Student: The target is an NTP-binding protein from Pseudomonadota: MISERDGQLFITGAMNQQTVPELQPEGELLVVQADRVVNLAGIEAVDSSAIAVLLSWKRAALAAGKQLSIVSAPAAFVSLASLYSVTPFLFPELSADGSRTSVQH

The starting antibody Fv, with its heavy (HC) and light (LC) chains each numbered sequentially, is: VH: QVQLVQSGAEVKKPGASVKVSCKASGYTQTNNNMNWMRQAPGQGLEWMGWIVAYENLITYADKFQGRVTFTLDTSISTAYMELSRLRSDDTAVYYCARRDVEYRSVIAYWGQGTLVTVSS VL: DVVMTQSPLSLPVTLGQPASISCRSSQSPSLFFLLIQRHWYLQKPGQSPQLLIYLDSNRASGVPDRFSGSGSGTDFTLKISRVEAEDVGVYYCMQDLFLFYTFGQGTKLEIK

Here is the predicted structure of the unmutated complex.
């Protein structure tokens, strides 16, 4: 489920192959409208489809000239991003050629 | 009306560099992205990479890594593609192209093309 | 590396007859299904490419309804119900896999 509060998008529940077909298009519409902070504190389960959803939202935001950042991601999500070599797109603060901030694991 | 206008045709010697410009106008979005493609005479389209300046994100296709540089001057809405160490098989029409949200972030607008001829 | 295979590469067609062009991606099905987007472009003689069909089946603005697209798995198809003289050109399929675009070889459509 996606809810919006103070410009942030809160994702709750599972992000898996059963839920992402509805999550992806809903979030895509939201990330092209404004700069967004996507808060993952409320997600219950994570698999590789969660990475695909966030990448698809990032692609849409980039085309719209909007920023998209992720906060409160579970360690499993961050590890999957590293495994698929997409950390520079989802967590640029962890990239060698990006800004440096504290890791949110 | 969205328009992408490219610099004029160029003739270069092998080993030289070429810099093609692409000026964007008529956009209703504030995005600053650009894709580059090329097409050798009688051949198909080939993607070279893309740039989004506000995110400092640049992706080069593997074939061009190390020889191509993309830059974007947002103050004049102009993107640049520079290809170095030119060879005769770099003779092609070079296109800039841009994604658009109205087409769900699909590449929809193309420049008119810039012929670059590399000959000794 | 992803390879996009178009068939046929040359397509002579009689005016008013249907035409069909297919494209196959070498990309294996996986988690990437959400990231894969597939499009068709037409390059008319002496012109820049133009978007024809996006996301398998959506016609771009100004594209006649005689053009249609469909996709399933690694395959996707462009159909023209009745070919007109203005349809002459080279048709390219293209796959967008997040940040990476791959064009097919092109299909040259000609009126015979």
């Amino acid at each position: 489920m996606i809810s919006e509060r103070d410009g942030q998008l809160f994702i709750t529940g599972a992000m898996n192959q059963q839920t992402v077909p509805e999550l992806q298009p809903e979030g895509e519409l939201l990330v092209v409208q404004a700069d967004r902070v996507v808060n993952l504190a409320g997600i219950e389960a994570v698999d590789s489809s969660a990475i695909a959803v966030l990448l698809s939202w990032k692609r849409a935001a980039l085309a719209a000239g909007k920023q998209l950042s992720i906060v409160s991601a579970p360690a499993a999500f961050v590890s999957l991003a590293s495994l698929y070599s997409v950390t520079p797109f989802l967590f640029p603060e962890l990239s060698a050629d990006g800004s440096r901030t504290s890791v949110q694991h | 009306q969205v328009q992408l206008v490219q610099s004029g045709a160029e003739v270069k010697k092998p080993g030289a560099s070429v810099k093609v410009s692409c000026k964007a106008s008529g956009y209703t979005q504030t995005n600053n992205n650009m894709n580059w493609m090329r097409q050798a005479p009688g051949q198909g389209l080939e993607w070279m990479g893309w740039i989004v300046a506000y995110e400092n994100l640049i992706t080069y296709a593997d074939k061009f890594q190390g020889r191509v540089t993309f830059t974007l001057d947002t103050s004049i809405s102009t993107a640049y593609m520079e290809l170095s160490r030119l060879r005769s098989d770099d003779t092609a029409v070079y296109y800039c192209a841009r994604r658009d949200v109205e087409y769900r972030s699909v590449i929809a607008y193309w420049g008119q093309g810039t012929l670059v001829t590399v000959s000794s | 590396d992803v390879v996009m295979t178009q068939s046929p590469l040359s397509l002579p067609v009689t005016l008013g007859q249907p035409a069909s062009i297919s494209c196959r991606s070498s990309q294996s099905p996986s988690l990437f299904f959400l990231l894969i987007q597939r499009h068709w472009y037409l390059q008319k003689p002496g012109q820049s490419p133009q978007l024809l069909i996006y996301l398998d089946s959506n016609r771009a603005s100004g594209v006649p309804d005689r053009f249609s697209g469909s996709g399933s798995g690694t395959d996707f198809t462009l159909k023209i119900s009745r070919v007109e003289a203005e349809d002459v050109g080279v048709y390219y399929c293209m796959q967008d896999l997040f940040l990476f675009y791959t064009f097919g070889q092109g299909t040259k459509l000609e009126i015979k």

Tutor: Every structure and outcome here reflects a computed prediction of the interface, and none is a laboratory measurement.

Student: What happens with leucine in place of LC Asp96?

Tutor: That aspartate, in CDR-L3, forms a salt bridge with the target's Arg59. The mutant scores far below the parent sequence, and no reliable binding pose emerges. Leucine cannot pair with a positive charge, so the likely cost is leaving Arg59 without its partner.

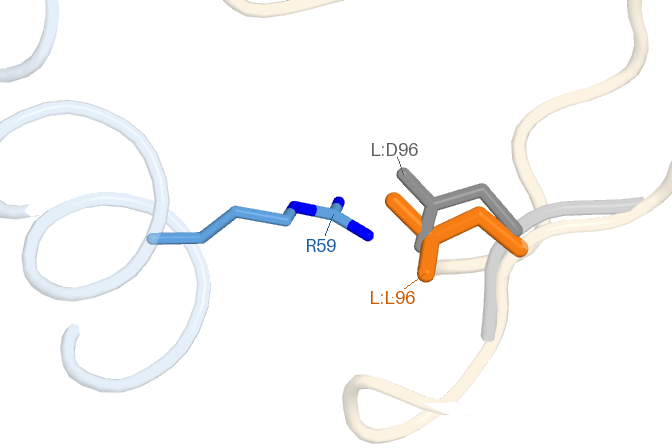
Leucine in place of LC Asp96, overlaid on the parent pose by Arg59, with the old side chain gray, the new one orange and target residues blue. Throughout, dashed lines are the polar contacts of just the one model drawn; the text goes by what most predictions agree on, which may be fewer bonds.

Student: And arginine in place of LC Leu99?

Tutor: This leucine has no consistent contact with the target in the parent sequence. Predicted affinity is much lower with arginine, and the binder's placement becomes uncertain. Lost contacts don't explain that, though another positive charge near the target's Arg59 may be unwelcome.

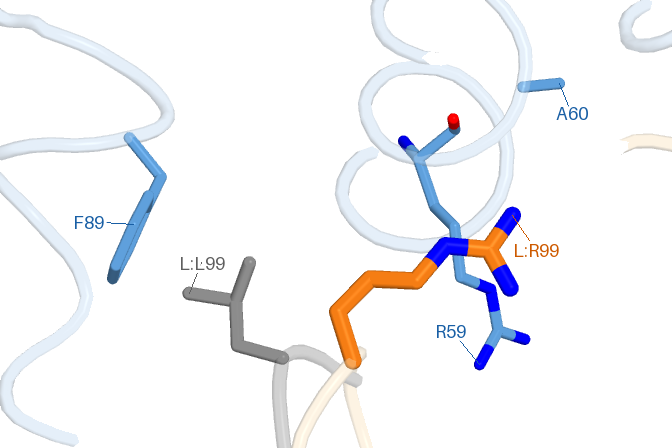
Arginine in place of LC Leu99, overlaid on the parent pose with target Arg59, Ala60 and Phe89.

Student: How about lysine in place of HC Tyr54, in CDR-H2?

Tutor: The tyrosine lies against the target's Gly65, Lys66 and Gln67 and hydrogen-bonds to the Lys66 backbone. The mutant scores about level with the parent sequence, which stays. Lysine still touches Gln67 and bonds to the Gly65 backbone, while HC Leu57 loses contact with target Leu62. One backbone bond seems able to replace another here.

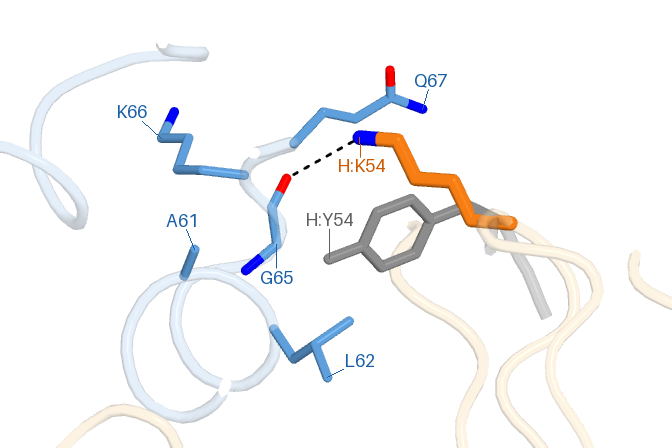
Lysine in place of HC Tyr54, near target Gly65, Lys66 and Gln67.

Student: What does serine in place of LC Leu31 do?

Tutor: Leu31, in CDR-L1, rests against the target's Tyr84. Serine scores far below it and leaves no dependable pose. Perhaps a small polar group suits this spot poorly, and the loop finds nothing to make up for the leucine's contact.

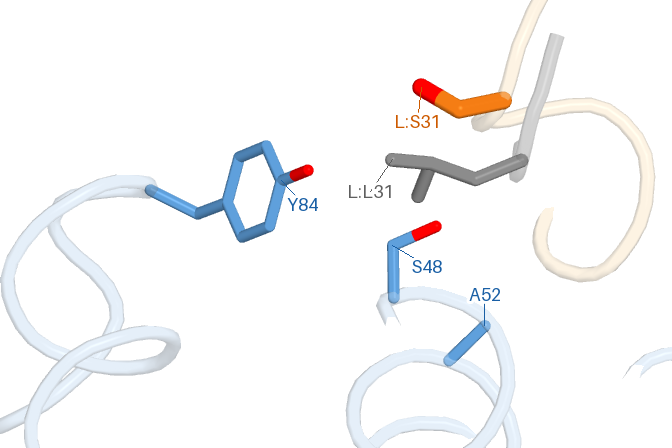
Serine in place of LC Leu31, overlaid on the parent pose with target Ser48, Ala52 and Tyr84.

Student: And serine in place of LC Phe98?

Tutor: The ring sits against the target's Leu55, Arg59 and Phe89. Predicted affinity is lower for this mutant, whose docking is uncertain. Serine is probably too small and polar to cover that largely hydrophobic patch.

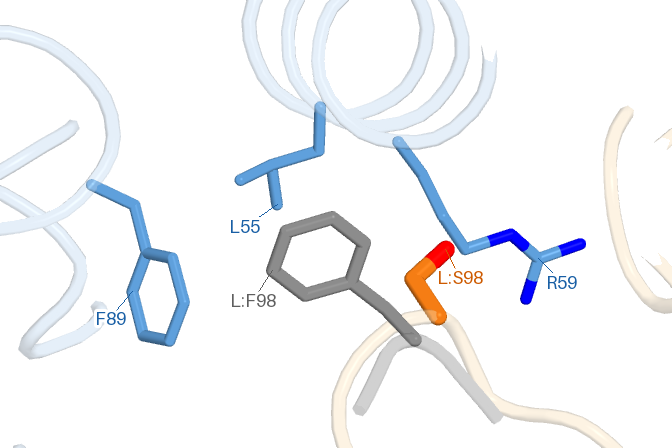
Serine in place of LC Phe98, with target Leu55, Arg59 and Phe89.

Student: What about glutamate in place of LC Leu35?

Tutor: Leu35 touches the target's Ala52, Leu55 and Ser56, and its backbone hydrogen-bonds to Arg59. This mutant scores below the parent sequence and has no clear binding position. Even with Arg59 nearby, pressing a carboxylate against an uncharged patch of helix is likely to be costly, because it must shed water.

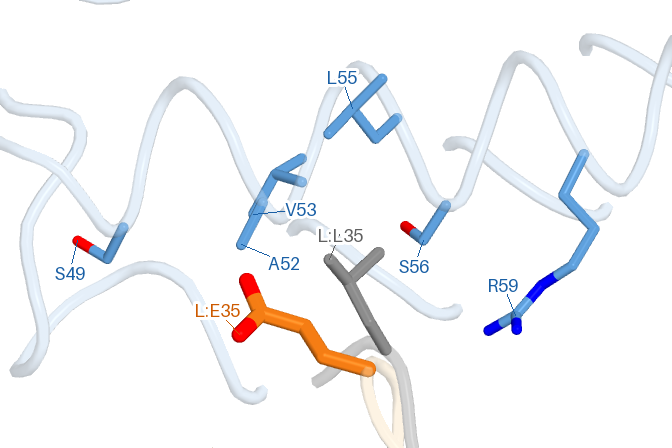
Glutamate in place of LC Leu35, overlaid on the parent pose with target Ala52, Leu55, Ser56 and Arg59.

Student: Next door, how does valine in place of LC Leu34 fare?

Tutor: The leucine meets the target's Val20, Ala52 and Val53. With valine, predicted affinity is far lower, and the complex cannot be modelled with confidence. Valine is also hydrophobic but is one carbon shorter, so it may fail to reach across this patch.

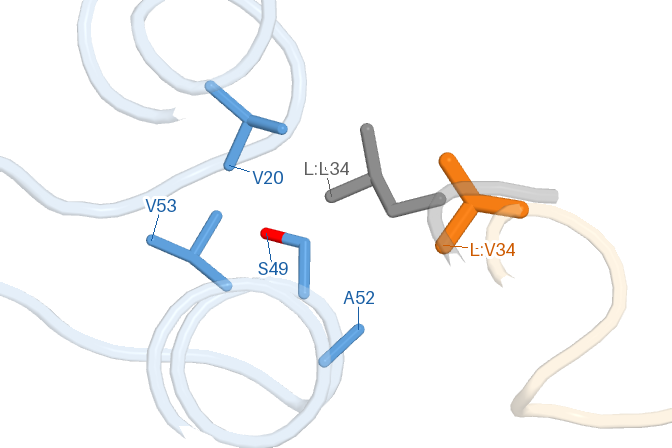
Valine in place of LC Leu34, with target Val20, Ala52 and Val53.

Student: What happens with tryptophan in place of LC Leu35?

Tutor: This is again the leucine lying on target Ala52, Leu55 and Ser56. Tryptophan scores below it, with no trustworthy pose. Its double ring may be too bulky. Together with the glutamate result, that suggests a preference for a nonpolar side chain of moderate size.

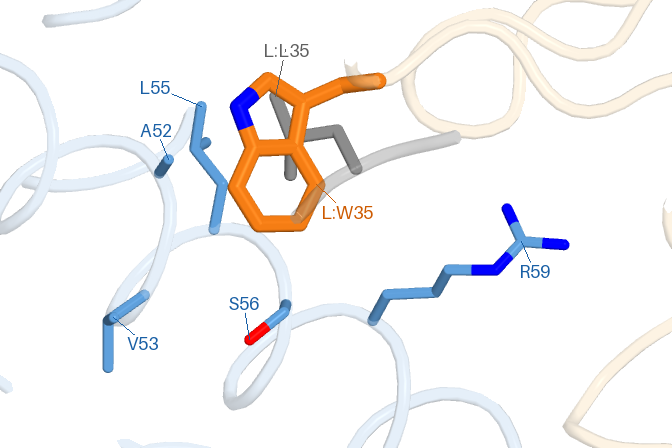
Tryptophan in place of LC Leu35, with target Ala52, Leu55, Ser56 and Arg59.

Student: And isoleucine in place of LC Leu34?

Tutor: The leucine's partners are still target Val20, Ala52 and Val53. Predicted affinity is essentially unchanged, and the parent sequence keeps leucine. Isoleucine touches the same residues, and its backbone hydrogen-bonds to Arg59. Since it branches near the backbone as valine does, valine's trouble is more plausibly size than branching.

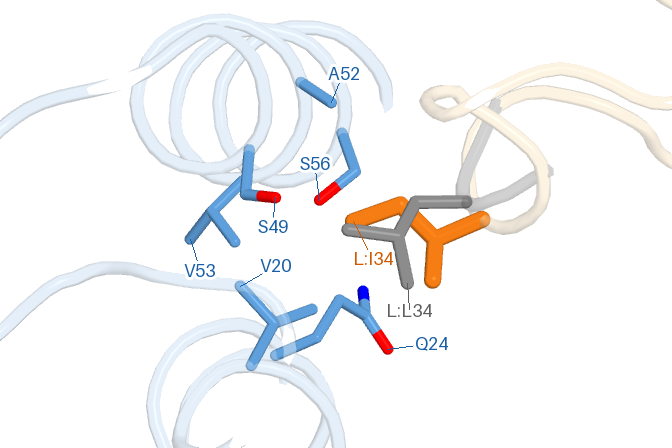
Isoleucine in place of LC Leu34, with target Val20, Ala52 and Val53.

Student: What comes of asparagine in place of LC Leu97?

Tutor: This CDR-L3 leucine only grazes the target's Arg59. The mutant scores above the parent sequence and takes over that role. Asparagine also just brushes Arg59, and the changes lie elsewhere. LC Phe98 gains target Lys58 and Leu62, LC Leu34 trades Ala52 for Gln24, and HC Leu57 loses Leu62. The benefit may be indirect, with a polar residue letting the loop seat its neighbouring phenylalanine more fully.

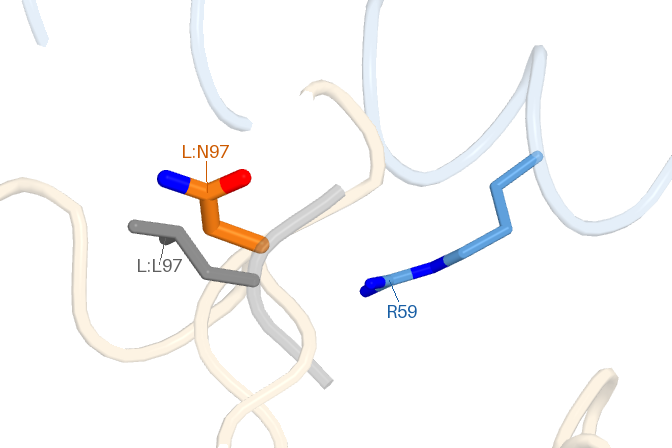
Asparagine in place of LC Leu97, beside target Arg59.

Student: With LC Asn97 carried forward, what about threonine in place of HC Ile58?

Tutor: The isoleucine, in CDR-H2, makes a backbone-to-backbone hydrogen bond with the target's Ser99. The two sequences score about the same, so isoleucine stays. Threonine makes only glancing contact with Ser99 and Arg100, and LC Leu34 loses target Gln24. A small neutral polar group apparently adds little here.

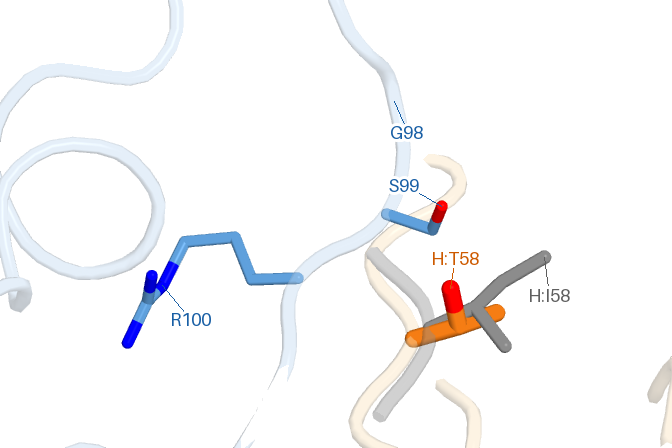
Threonine in place of HC Ile58, with target Gly98, Ser99 and Arg100.

Student: And threonine in place of HC Val106?

Tutor: Val106, in CDR-H3, makes no lasting contact with the target. Predicted affinity is higher, and this mutant becomes the parent sequence. Threonine has no regular contact either, but HC Asn33 gains a hydrogen bond to the backbone of target Leu62, and LC Leu31 now touches Ser48. Exchanging a methyl for a hydroxyl might adjust how the loops sit, though the contacts don't show how.

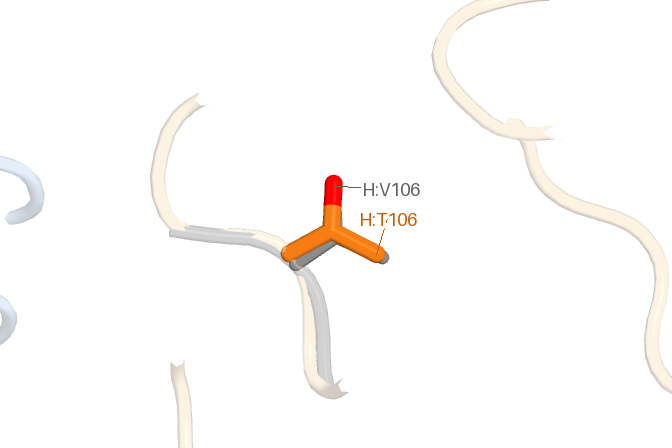
Threonine in place of HC Val106, with no target residue close enough to draw.

Student: On that background, what does aspartate in place of HC Ile58 do?

Tutor: In this parent sequence, the isoleucine's backbone bonds to that of target Thr101. Aspartate scores above it and is carried forward. It keeps the backbone bond, lies against the target's Arg100 and forms a salt bridge with it, while HC Tyr60 gains contact with target Ser102. Since neutral threonine makes little difference in the earlier parent sequence, the negative charge is the likely advantage.

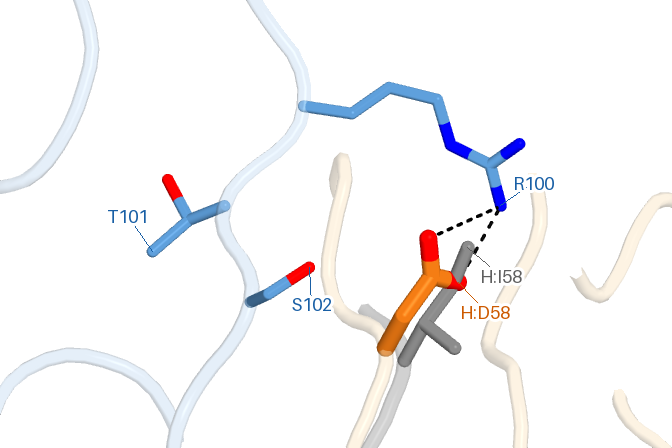
Aspartate in place of HC Ile58, with target Arg100, Thr101 and Ser102.

Student: How about proline in place of LC Phe100?

Tutor: The phenylalanine leans on His105, at the end of the target chain. Predicted affinity is much lower with proline, and no convincing pose remains. Proline both removes the aromatic ring and constrains the backbone of CDR-L3, so either effect could be responsible.

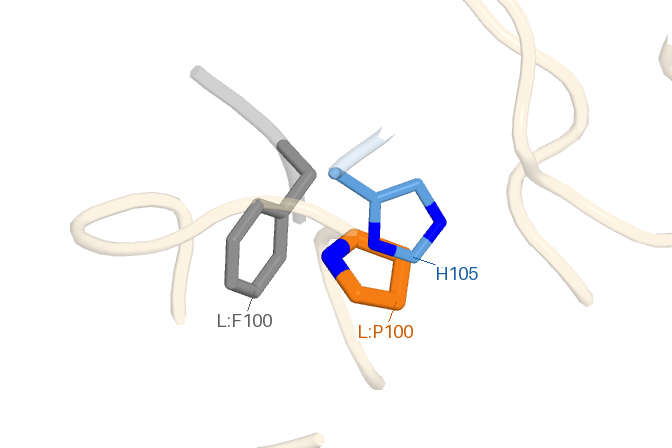
Proline in place of LC Phe100, overlaid on the parent pose by target His105.

Student: What happens with glycine in place of LC Leu31?

Tutor: Leu31 now touches target Ser48 and Tyr84. The mutant scores roughly even with the parent sequence and is not kept. Glycine's backbone bonds to target Gln17. LC Phe32 gains a backbone bond to Ser48 and contact with Leu55, and HC Arg104 bonds to Gln24. Meanwhile HC Asn33, Arg99 and Ser105 let go of target Leu62, Ala63 and Arg59, respectively. Glycine's flexibility may allow a compensating arrangement that serine doesn't, although the two mutants have different parent sequences.

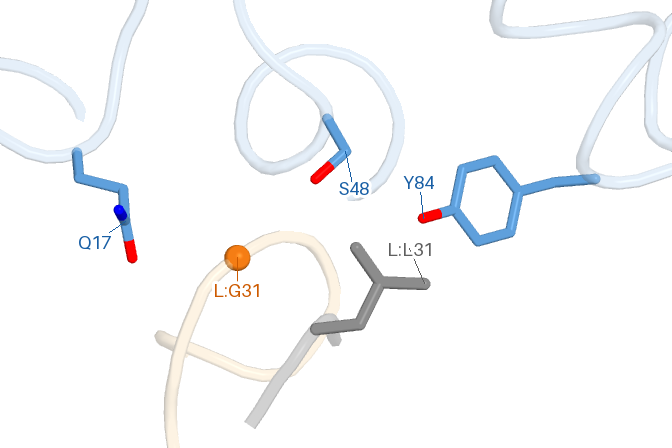
Glycine in place of LC Leu31, with target Gln17, Ser48 and Tyr84.

Student: And leucine in place of HC Ile51?

Tutor: This CDR-H2 isoleucine has no persistent target contact. Predicted affinity hardly moves, so the parent sequence stands. Leucine has none either, though HC Tyr54 picks up target Leu62 and a bond to the Lys66 backbone. The similar side chains seem interchangeable, and extra contacts need not mean a higher score.

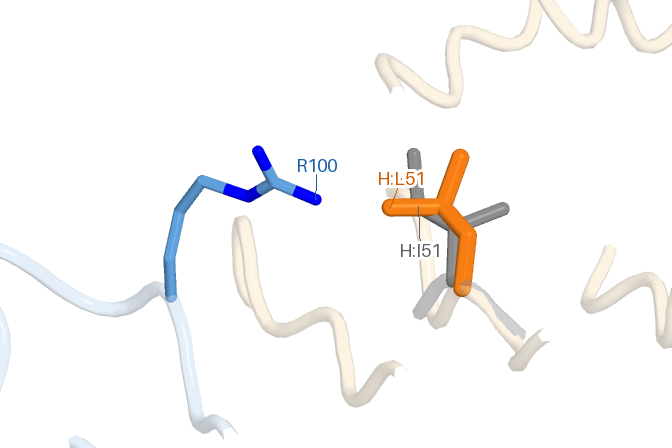
Leucine in place of HC Ile51, with target Arg100.

Student: What about lysine in place of HC Arg99?

Tutor: This CDR-H3 arginine lies against the target's Ala63 and Arg59, bringing like charges close together. The mutant scores far below the parent sequence. Lysine keeps only Ala63. HC Asn33 loses its bond to target Leu62, HC Ser105 loses Arg59 and LC Phe98 loses Lys58, although HC Tyr54 gains Gly65 and HC Gln65 bonds to Ser102. The flat ends of two arginines can stack despite their charge, so shape may be what lysine lacks.

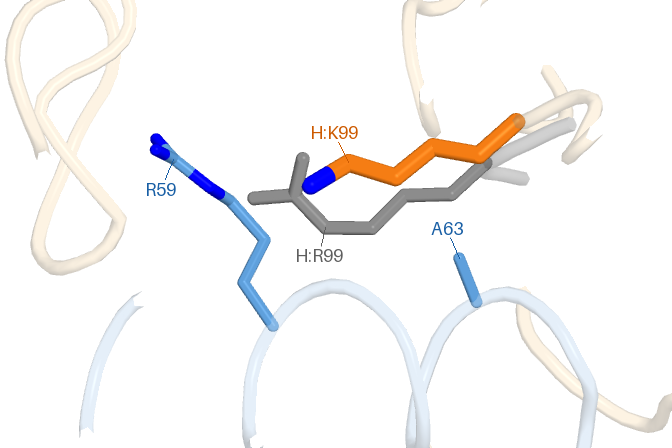
Lysine in place of HC Arg99, with target Arg59 and Ala63.

Student: Which sequence ranks highest overall?

Tutor: The one carrying LC Asn97, HC Thr106 and HC Asp58, which scores far above the starting antibody: VH: QVQLVQSGAEVKKPGASVKVSCKASGYTQTNNNMNWMRQAPGQGLEWMGWIVAYENLDTYADKFQGRVTFTLDTSISTAYMELSRLRSDDTAVYYCARRDVEYRSTIAYWGQGTLVTVSS VL: DVVMTQSPLSLPVTLGQPASISCRSSQSPSLFFLLIQRHWYLQKPGQSPQLLIYLDSNRASGVPDRFSGSGSGTDFTLKISRVEAEDVGVYYCMQDNFLFYTFGQGTKLEIK

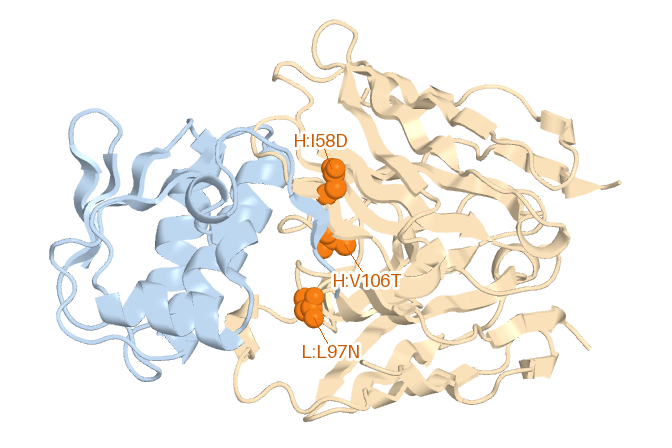
The whole final complex, with the target pale blue, the binder pale orange and the side chains that differ from the start as orange spheres.

Student: So what does this target want from a binder?

Tutor: The predictions favor surrounding the target's Arg59, with aspartate at LC 96 for the salt bridge and arginine at HC 99 alongside. They also favor aspartate at HC 58 to pair with target Arg100. The nonpolar contacts call for leucine or isoleucine at LC 34, leucine at LC 35, and phenylalanine at LC 98 and LC 100. At LC 97 and HC 106, which have little direct contact, asparagine and threonine are preferred to leucine and valine. HC 51 and HC 54 each tolerate the alternative tried.

The mutations to avoid are leucine at LC 96, serine at LC 31 or LC 98, glutamate or tryptophan at LC 35, arginine at LC 99 and proline at LC 100. Even conservative changes need care, since valine at LC 34 and lysine at HC 99 both give far lower predicted affinity.